# A minibinder for the MIP18 family-like domain

The target was a MIP18 family-like domain-containing protein from Verrucomicrobiota.

Target sequence: MNPIETECWEELKCVYDPEIPVNIVDLGLVYAVEAETIEKGAIDITVTMTLTHPGCTMGPYIMAQAKDRLSAIPDVKNVTMELVWDPPWTQERLSEAGKMQLGLL

Starting binder: MSLKQKLMAAMFAVIMMLNPEAYSGKFVVDEENFPVEKTSEGDLEKAIDEVAKMFGFSEKEKEELRKVVLEVYRKRKAEYEAQQ

Computed backbone of the complex, before any changes:
Amino acid sequence: MNPIETECWEELKCVYDPEIPVNIVDLGLVYAVEAETIEKGAIDITVTMTLTHPGCTMGPYIMAQAKDRLSAIPDVKNVTMELVWDPPWTQERLSEAGKMQLGLL
Amino acid sequence: MSLKQKLMAAMFAVIMMLNPEAYSGKFVVDEENFPVEKTSEGDLEKAIDEVAKMFGFSEKEKEELRKVVLEVYRKRKAEYEAQQ
């Protein structure tokens, strides 16, 4: 994982689901982060993520926060938010920290 | 959330509401996916109204959302028509 991708993952840990008080990385919503250096040293980021279910009305808030935070990283030109539903999110995707915060351990 | 963040989230919500595939497949949540070919002005106003209700926007915030949505719509529609 290159250093920019590492920084992206750290920033995404600051993005929270407004209904579940756990960040989206520990929730297991972020499936991939790809950073590519393009011309003139500019960086394009693509985030592949899901939501807990299709009826999640807060999804746009989550994705807007993620895009905004990653766009503030120096030299980032574009951030693309890619929403996927396969594989579907399940509770097993929670990290150990996420499970602890929700009392599931 | 800042007004800028609220407007970005609301724009994403409008785009998703206008694109059924946002709920069942892979979807890039982006202004380029504004579906101008099949979106009437009535569909657009309905989506703006519904998103403003979901987000609890004031009338001023709703007007700001409308401005941003119309700017994207006009740009995408002009691009689509230039290709016809």
């Amino acid at each position: 994982m290159n250093p920019i991708e590492t920084e992206c993952w750290e920033e995404l840990k600051c993005v929270y689901d407004p209904e579940i008080p756990v960040n989206i990385v520990d929730l297991g919503l972020v499936y991939a982060v790809e950073a590519e250096t393009i011309e003139k040293g500019a960086i394009d980021i693509t985030v592949t993520m899901t939501l807990t279910h299709p009826g999640c009305t807060m999804g746009p808030y989550i994705m807007a926060q993620a895009k905004d935070r990653l766009s503030a990283i120096p030299d980032v030109k574009n951030v693309t938010m890619e929403l996927v539903w396969d594989p579907p999110w399940t509770q097993e995707r929670l990290s150990e920290a996420g499970k602890m915060q929700l009392g599931l351990l | 959330m800042s007004l800028k963040q609220k407007l970005m989230a609301a724009m994403f919500a409008v785009i998703m509401m206008l694109n059924p595939e946002a709920y069942s497949g892979k979807f890039v949540v982006d202004e380029e996916n504004f579906p101008v070919e099949k979106t009437s002005e009535g569909d657009l106003e309905k989506a703006i109204d519904e998103v403003a209700k979901m987000f609890g926007f004031s009338e001023k915030e709703k007007e700001e959302l409308r401005k941003v949505v119309l700017e994207v719509y006009r740009k995408r529609k002009a691009e689509y028509e230039a290709q016809q």

Nothing here was measured: all structures and binding effects are computational predictions.

## The first two helices of the binder

Step 1 changed the binder's tyrosine 23 to arginine, threonine 39 to valine and glutamate 71 to lysine. Tyr23 grazed the target's Pro54 and Trp85, while the other two made no lasting contact. Predicted affinity stayed about level, so the starting binder remained the parent sequence. Arg23 brushed the same residues, suggesting that the aromatic ring had contributed little.

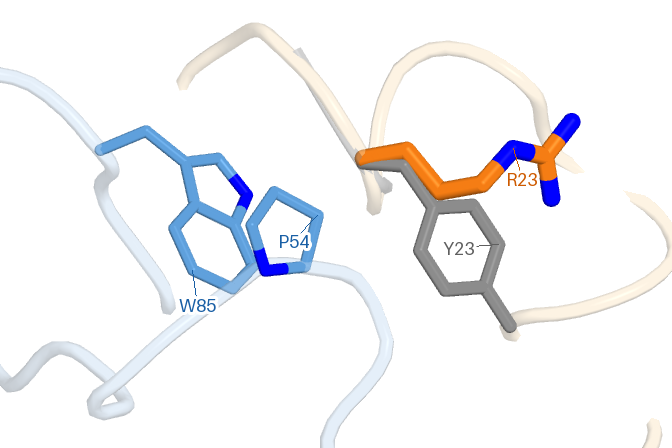
Tyrosine 23 to arginine, with the old side chain in gray, the new one in orange and the target's Pro54 and Trp85 in blue. Here and below, any dashes link polar atoms that lie close in one sampled model; the text follows the consensus of the predictions, so the two can differ.

Step 2 made one substitution, alanine 13 to leucine, where the binder's first helix rested against target Pro60. The variant ranked worse and was dropped. Leu13 still met Pro60 but found no new partner, so the extra bulk may have crowded a spot that a methyl group already filled.

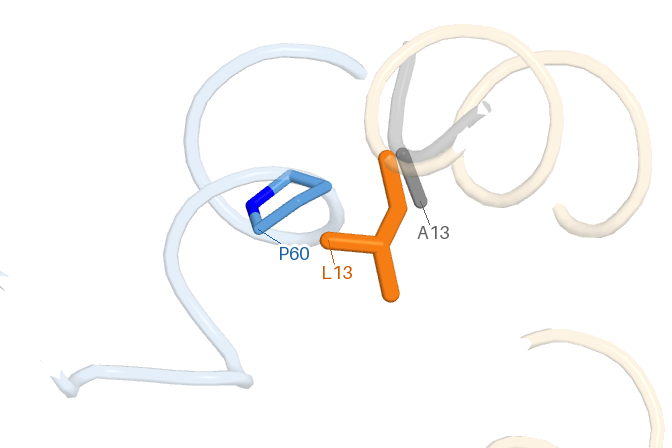
Alanine 13 to leucine, beside target Pro60.

Step 3 changed lysine 4 to glutamate and methionine 8 to asparagine in the same helix. Lys4 had skimmed target Asp68, and Met8 had lain against target Ala64 and Lys67. Predicted affinity fell, and neither substitution was kept.

Neither new residue held a contact. Binder Met1 and Ala9 also left target Tyr61, and binder Gln5 lost its hydrogen bond to target Asp68, although the binder's Phe12 and Met16 gained contacts farther along the helix. Its beginning probably loosened through lost hydrophobic surface, repulsion between the new glutamate and Asp68, or both.

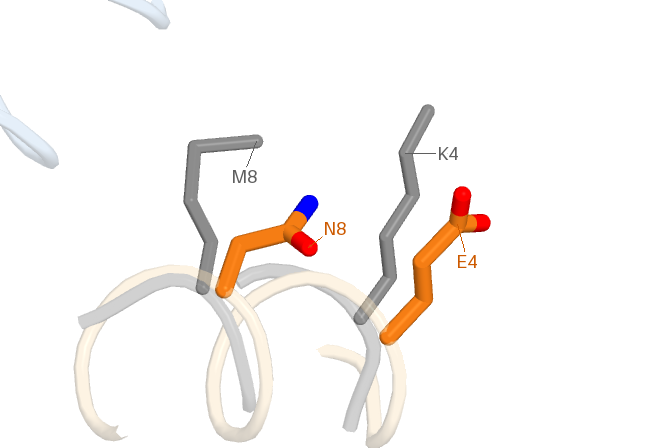
Methionine 8 to asparagine and lysine 4 to glutamate, with the old binder laid onto the new pose.

Step 4 paired tyrosine 23 to arginine with valine 69 to alanine. Tyr23 sat at the fringe of target Pro54 and Trp85, and Val69, in the fourth helix, had no stable target contact. This design was predicted to bind more tightly and became the parent sequence.

Contacts at the substituted positions were unchanged, but binder Val29 now reached target Leu83, and binder Glu31 formed a salt bridge with target Lys67. Since Arg23 had brought no gain in step 1, Ala69 may have subtly adjusted the fold, though it was never tested alone.

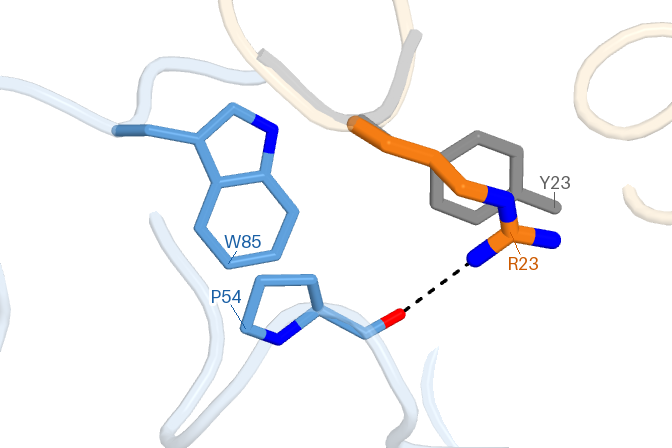
Tyrosine 23 to arginine, near target Pro54 and Trp85.

## The binder loop along the target strand

In step 5, the substitutions were lysine 26 to arginine and glutamate 32 to arginine. Lys26 lay across target Glu82 and Val84, forming a salt bridge with the former, while Glu32 had no regular target partner. The ranking hardly moved, and the parent sequence stood. Arg26 preserved the lysine's contacts, as suits another long, positive side chain, and Arg32 grazed target Thr80. Binder Phe12 gained contact with target Lys67, but the contacts acquired in step 4 disappeared.

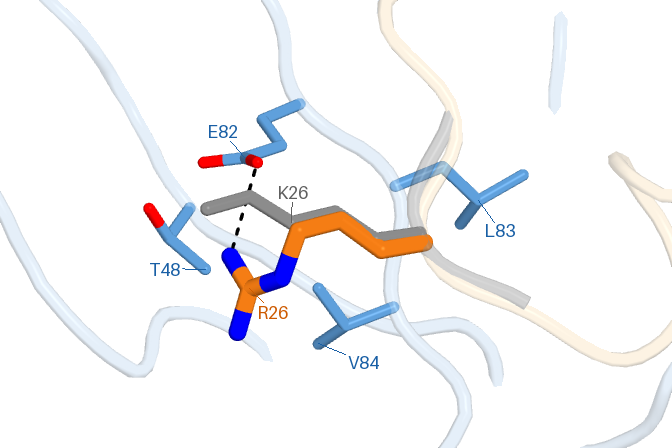
Lysine 26 to arginine, with target Thr48, Glu82, Leu83 and Val84.

Step 6 again changed lysine 26 to arginine, opposite target Glu82 and Val84, and added lysine 53 to arginine at a third-helix position without target contact. Predicted binding was about the same, so neither was adopted. Arg26 again kept the salt bridge and packing, and Arg53 found no partner. Either positive residue seemed adequate at position 26.

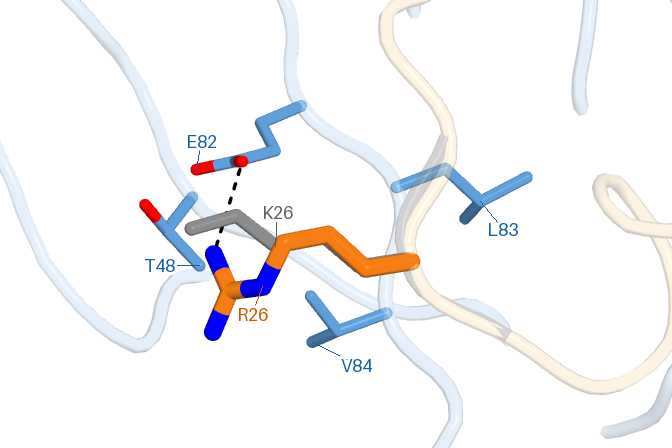
Lysine 26 to arginine, shown against target Glu82, Leu83 and Val84.

Step 7 combined arginine 23 to lysine with valine 29 to alanine. Arg23 lightly touched target Pro54 and Trp85. Val29 nestled against target Met63 and Leu83, and its backbone hydrogen-bonded to that of target Met81. The variant ranked far worse and was discarded.

No reliable bound structure emerged, so new contacts could not be read. Position 23 had accepted both tyrosine and arginine, which makes the loss of valine the likelier, though unproven, cause. Its branched side chain buries hydrophobic surface and favors the extended backbone needed to pair with a strand.

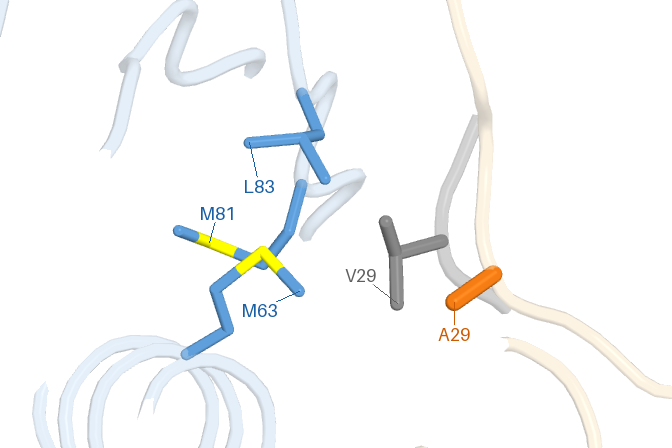
Valine 29 to alanine, with target Met63, Met81 and Leu83.

Step 8 changed valine 14 to isoleucine and arginine 23 to glutamine. Val14 did not engage the target, and Arg23 only skirted its Pro54 and Trp85. The design ranked level with the parent sequence, which was retained. Ile14 made no contact and Gln23 kept the same light ones, so a positive charge at 23 appeared dispensable. As in step 5, binder Phe12 met target Lys67 while the contacts gained in step 4 were lost.

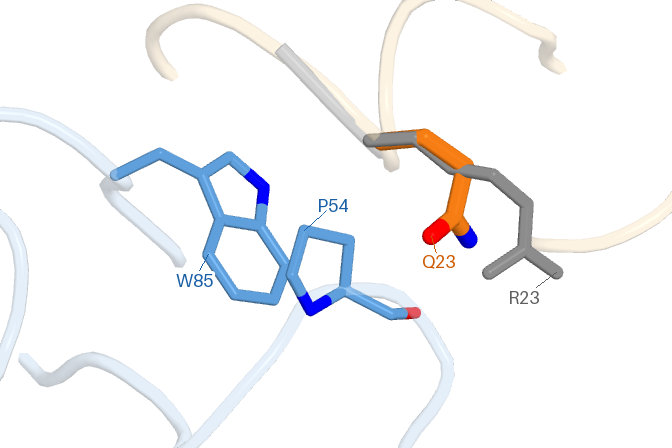
Arginine 23 to glutamine, near target Pro54 and Trp85.

## The face against the target helix

Step 9 changed methionine 8 to leucine, alanine 9 to valine and phenylalanine 55 to tyrosine. Met8 touched target Ala64, while Ala9 and Phe55 both leaned on target Tyr61. Predicted affinity rose, and all three substitutions entered the parent sequence.

Leu8 stayed on Ala64, Val9 spread across the target's Pro60, Tyr61 and Ala64, and Tyr55 hydrogen-bonded to the backbone of target Thr57. A closer hydrophobic fit or the new bond could have helped, but this step did not separate them.

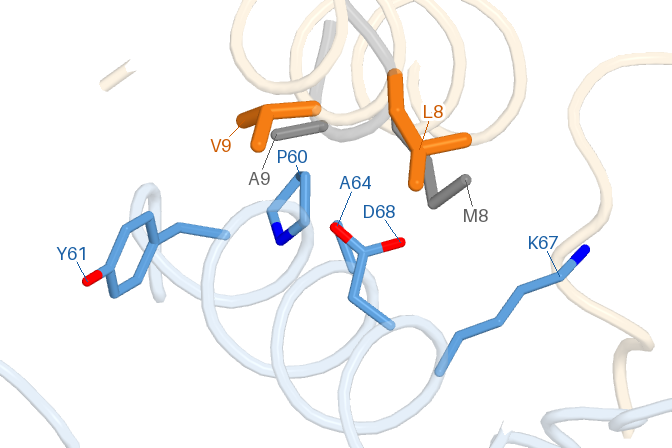
Alanine 9 to valine and methionine 8 to leucine, with target Pro60, Tyr61, Ala64, Lys67 and Asp68.

Step 10 took methionine 1 to glycine, leucine 8 to proline and alanine 22 to glutamate. Met1 brushed target Tyr61 and Gln65, Leu8 covered target Ala64, and the backbone of Ala22 hydrogen-bonded to target Trp85. Predicted affinity fell sharply, and the parent sequence was kept.

The binder could no longer be placed on the target with confidence. Proline lacks the amide hydrogen that a helix needs and may have disrupted the first helix, although a large, charged residue at 22 or the loss of Met1 could also have contributed.

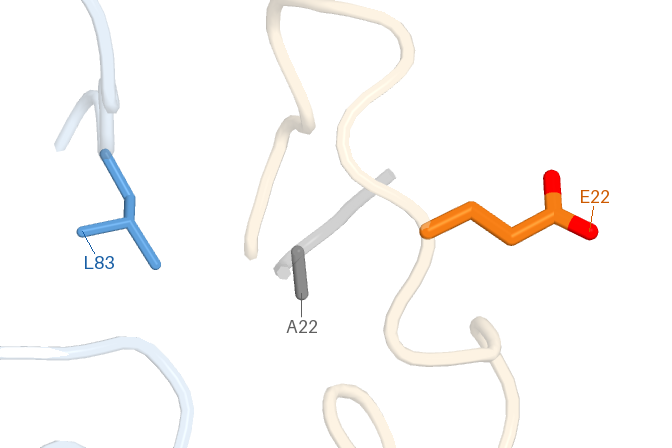
Alanine 22 to glutamate near target Leu83, with the variant laid onto the earlier design's pose.

## Side chains of the loop and first helix

Step 11 tested lysine 26 to arginine alone, at the position that contacted target Glu82 and Val84. Predicted affinity was essentially unchanged, and lysine stayed. Arg26 retained the salt bridge to Glu82 and the contact with Val84, reinforcing the view that the two residues were interchangeable here.

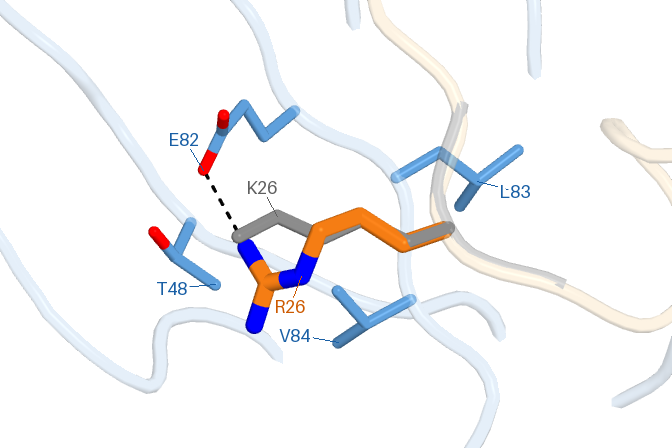
Lysine 26 to arginine, alongside target Thr48, Glu82, Leu83 and Val84.

Step 12 changed valine 28 to phenylalanine, where the loop rested on target Thr80. This variant was predicted to bind more weakly and was set aside. Phe28 reached target Glu82 as well as Thr80, but binder Lys26 lost its contact with target Val84, as did binder Val29 with target Leu83. The ring probably made room for itself at its neighbors' expense.

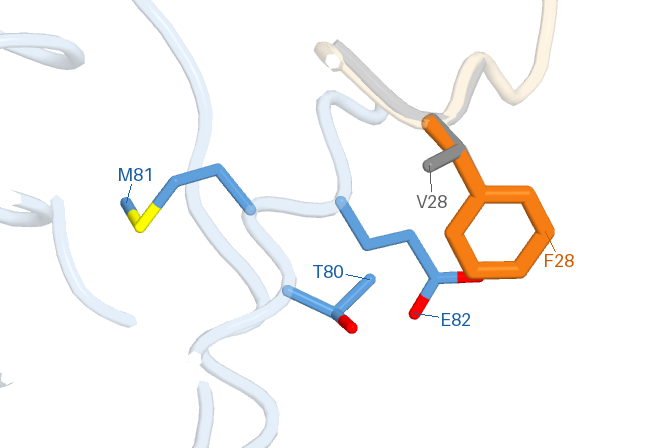
Valine 28 to phenylalanine, with target Thr80, Met81 and Glu82.

Step 13 returned valine 9 to alanine, removing a side chain that spanned target Pro60, Tyr61 and Ala64. The ranking was much the same, and the parent sequence kept valine. Ala9 touched only Tyr61, while binder Met54 picked up target Thr57. Valine's broader contact thus seemed to matter little, pointing to Leu8, Tyr55 or both for the gain in step 9.

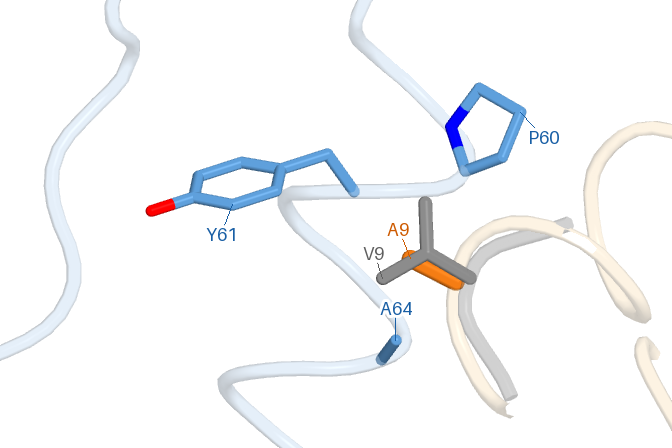
Valine 9 to alanine, facing target Pro60, Tyr61 and Ala64.

Step 14 isolated valine 14 to isoleucine, at a first-helix position with no lasting target contact. Predicted affinity held steady, and the substitution was not carried forward. Binder Phe12 gained contact with target Lys67, but Ile14 itself stayed off the target, which probably explains why the extra carbon made little difference.

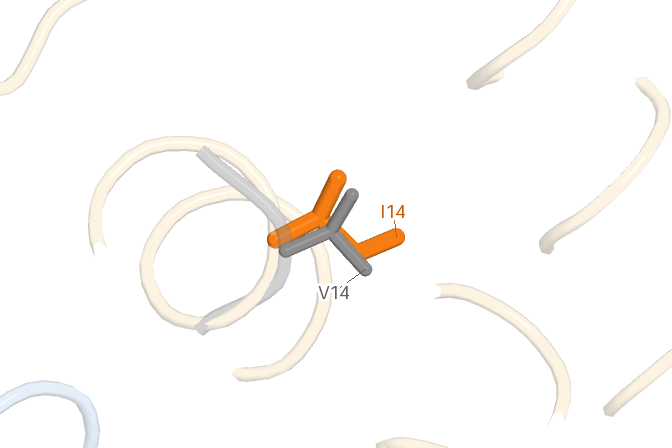
Valine 14 to isoleucine, with no target residue close enough to be drawn.

## The rim near the target's loops

Step 15 changed glycine 25 to serine, at a loop position that grazed target Leu83, Val84 and Trp85. The design ranked better and became the parent sequence. Ser25 only brushed Leu83 and Trp85; elsewhere, binder Phe12 gained target Lys67 and binder Val28 lost target Thr80. These contacts did not clearly explain the gain. Serine is less flexible than glycine and may have steadied the loop.

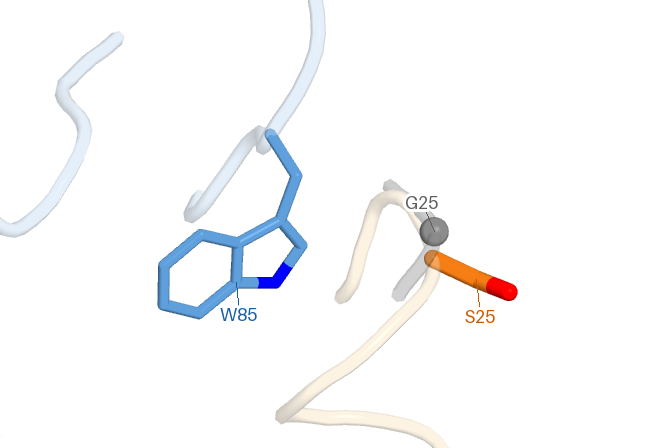
Glycine 25 to serine, beside target Trp85.

Step 16 changed tyrosine 55 to phenylalanine and lysine 75 to arginine. By now Tyr55 lay against target Met58, while Lys75 had no stable target contact. Tighter binding was predicted, and both substitutions joined the parent sequence.

Phe55 stayed on Met58, Arg75 made no contact, and binder Arg23 gained a hydrogen bond to the backbone of target Pro54. A ring without a hydroxyl may suit the nonpolar methionine better, but an indirect effect of Arg75 could not be excluded.

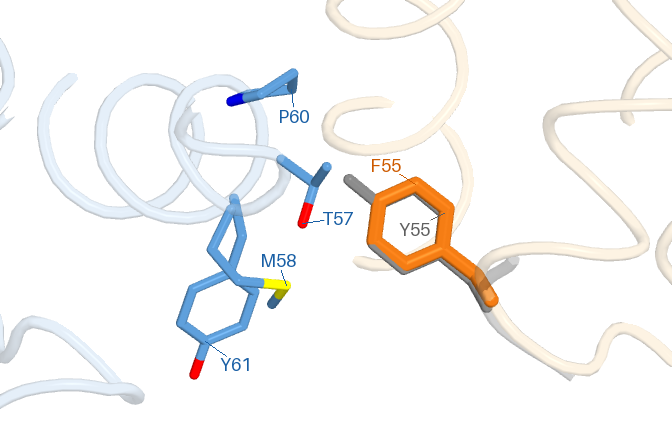
Tyrosine 55 to phenylalanine, with target Thr57, Met58, Pro60 and Tyr61.

Step 17 combined glutamine 5 to glutamate with alanine 22 to glutamine. Gln5 hydrogen-bonded to target Asp68, and the backbone of Ala22 to target Trp85. The variant ranked far worse and was not kept.

Its placement on the target was too uncertain to interpret. Glu5 may have repelled Asp68, or Gln22 may have been too large to let the backbone approach Trp85. Both variants that enlarged residue 22 fared very poorly, but each carried another plausible cause.

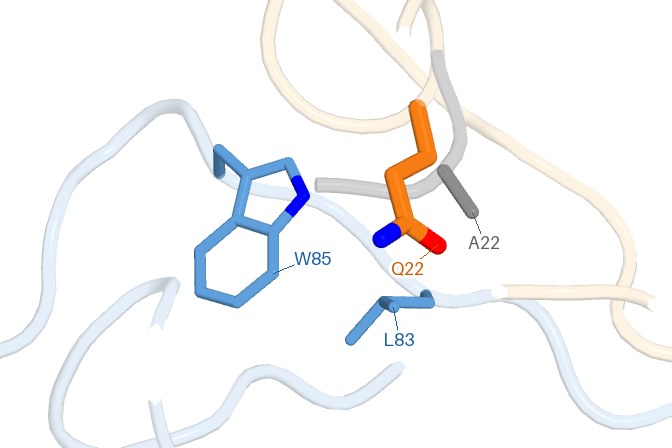
Alanine 22 to glutamine, near target Leu83 and Trp85.

## The whole interface

The best design came from step 16 and ranked far better than the starting binder. It carried Leu8, Val9, Arg23, Ser25, Ala69 and Arg75, with position 55 back at phenylalanine.

Final binder: MSLKQKLLVAMFAVIMMLNPEARSSKFVVDEENFPVEKTSEGDLEKAIDEVAKMFGFSEKEKEELRKVALEVYRRRKAEYEAQQ

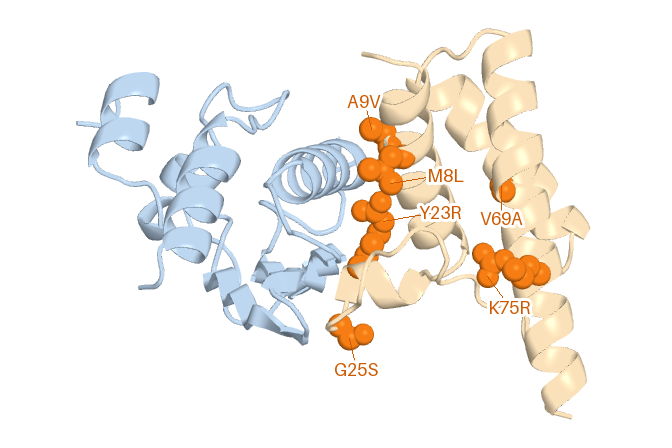
The final complex, with the target in pale blue, the binder in pale orange and side chains that differ from the start as orange spheres.

The predictions favored a hydrophobic helix face against the target's Pro60, Tyr61, Met63 and Ala64. The binder supplied it with Leu8, Phe12 and Met16, a small Ala13, and either alanine or valine at 9. At the edges, its neutral Gln5 bonded to target Asp68 and its aromatic Phe55 covered target Met58.

They also favored an extended loop, with the backbones of binder Phe27 and Val29 paired to target Leu83 and Met81. This loop did best with valines at 28 and 29, serine at 25, and lysine or arginine at 26 opposite target Glu82. The binder's acidic Asp30 and Glu31 met target Lys67, and its position 23 tolerated several side chains.

The clearest thing to avoid was added bulk at binder positions 13 and 28. Evidence from combined substitutions also argued against asparagine or proline at 8, acidic residues near target Asp68, a larger residue at 22 and a smaller one at 29.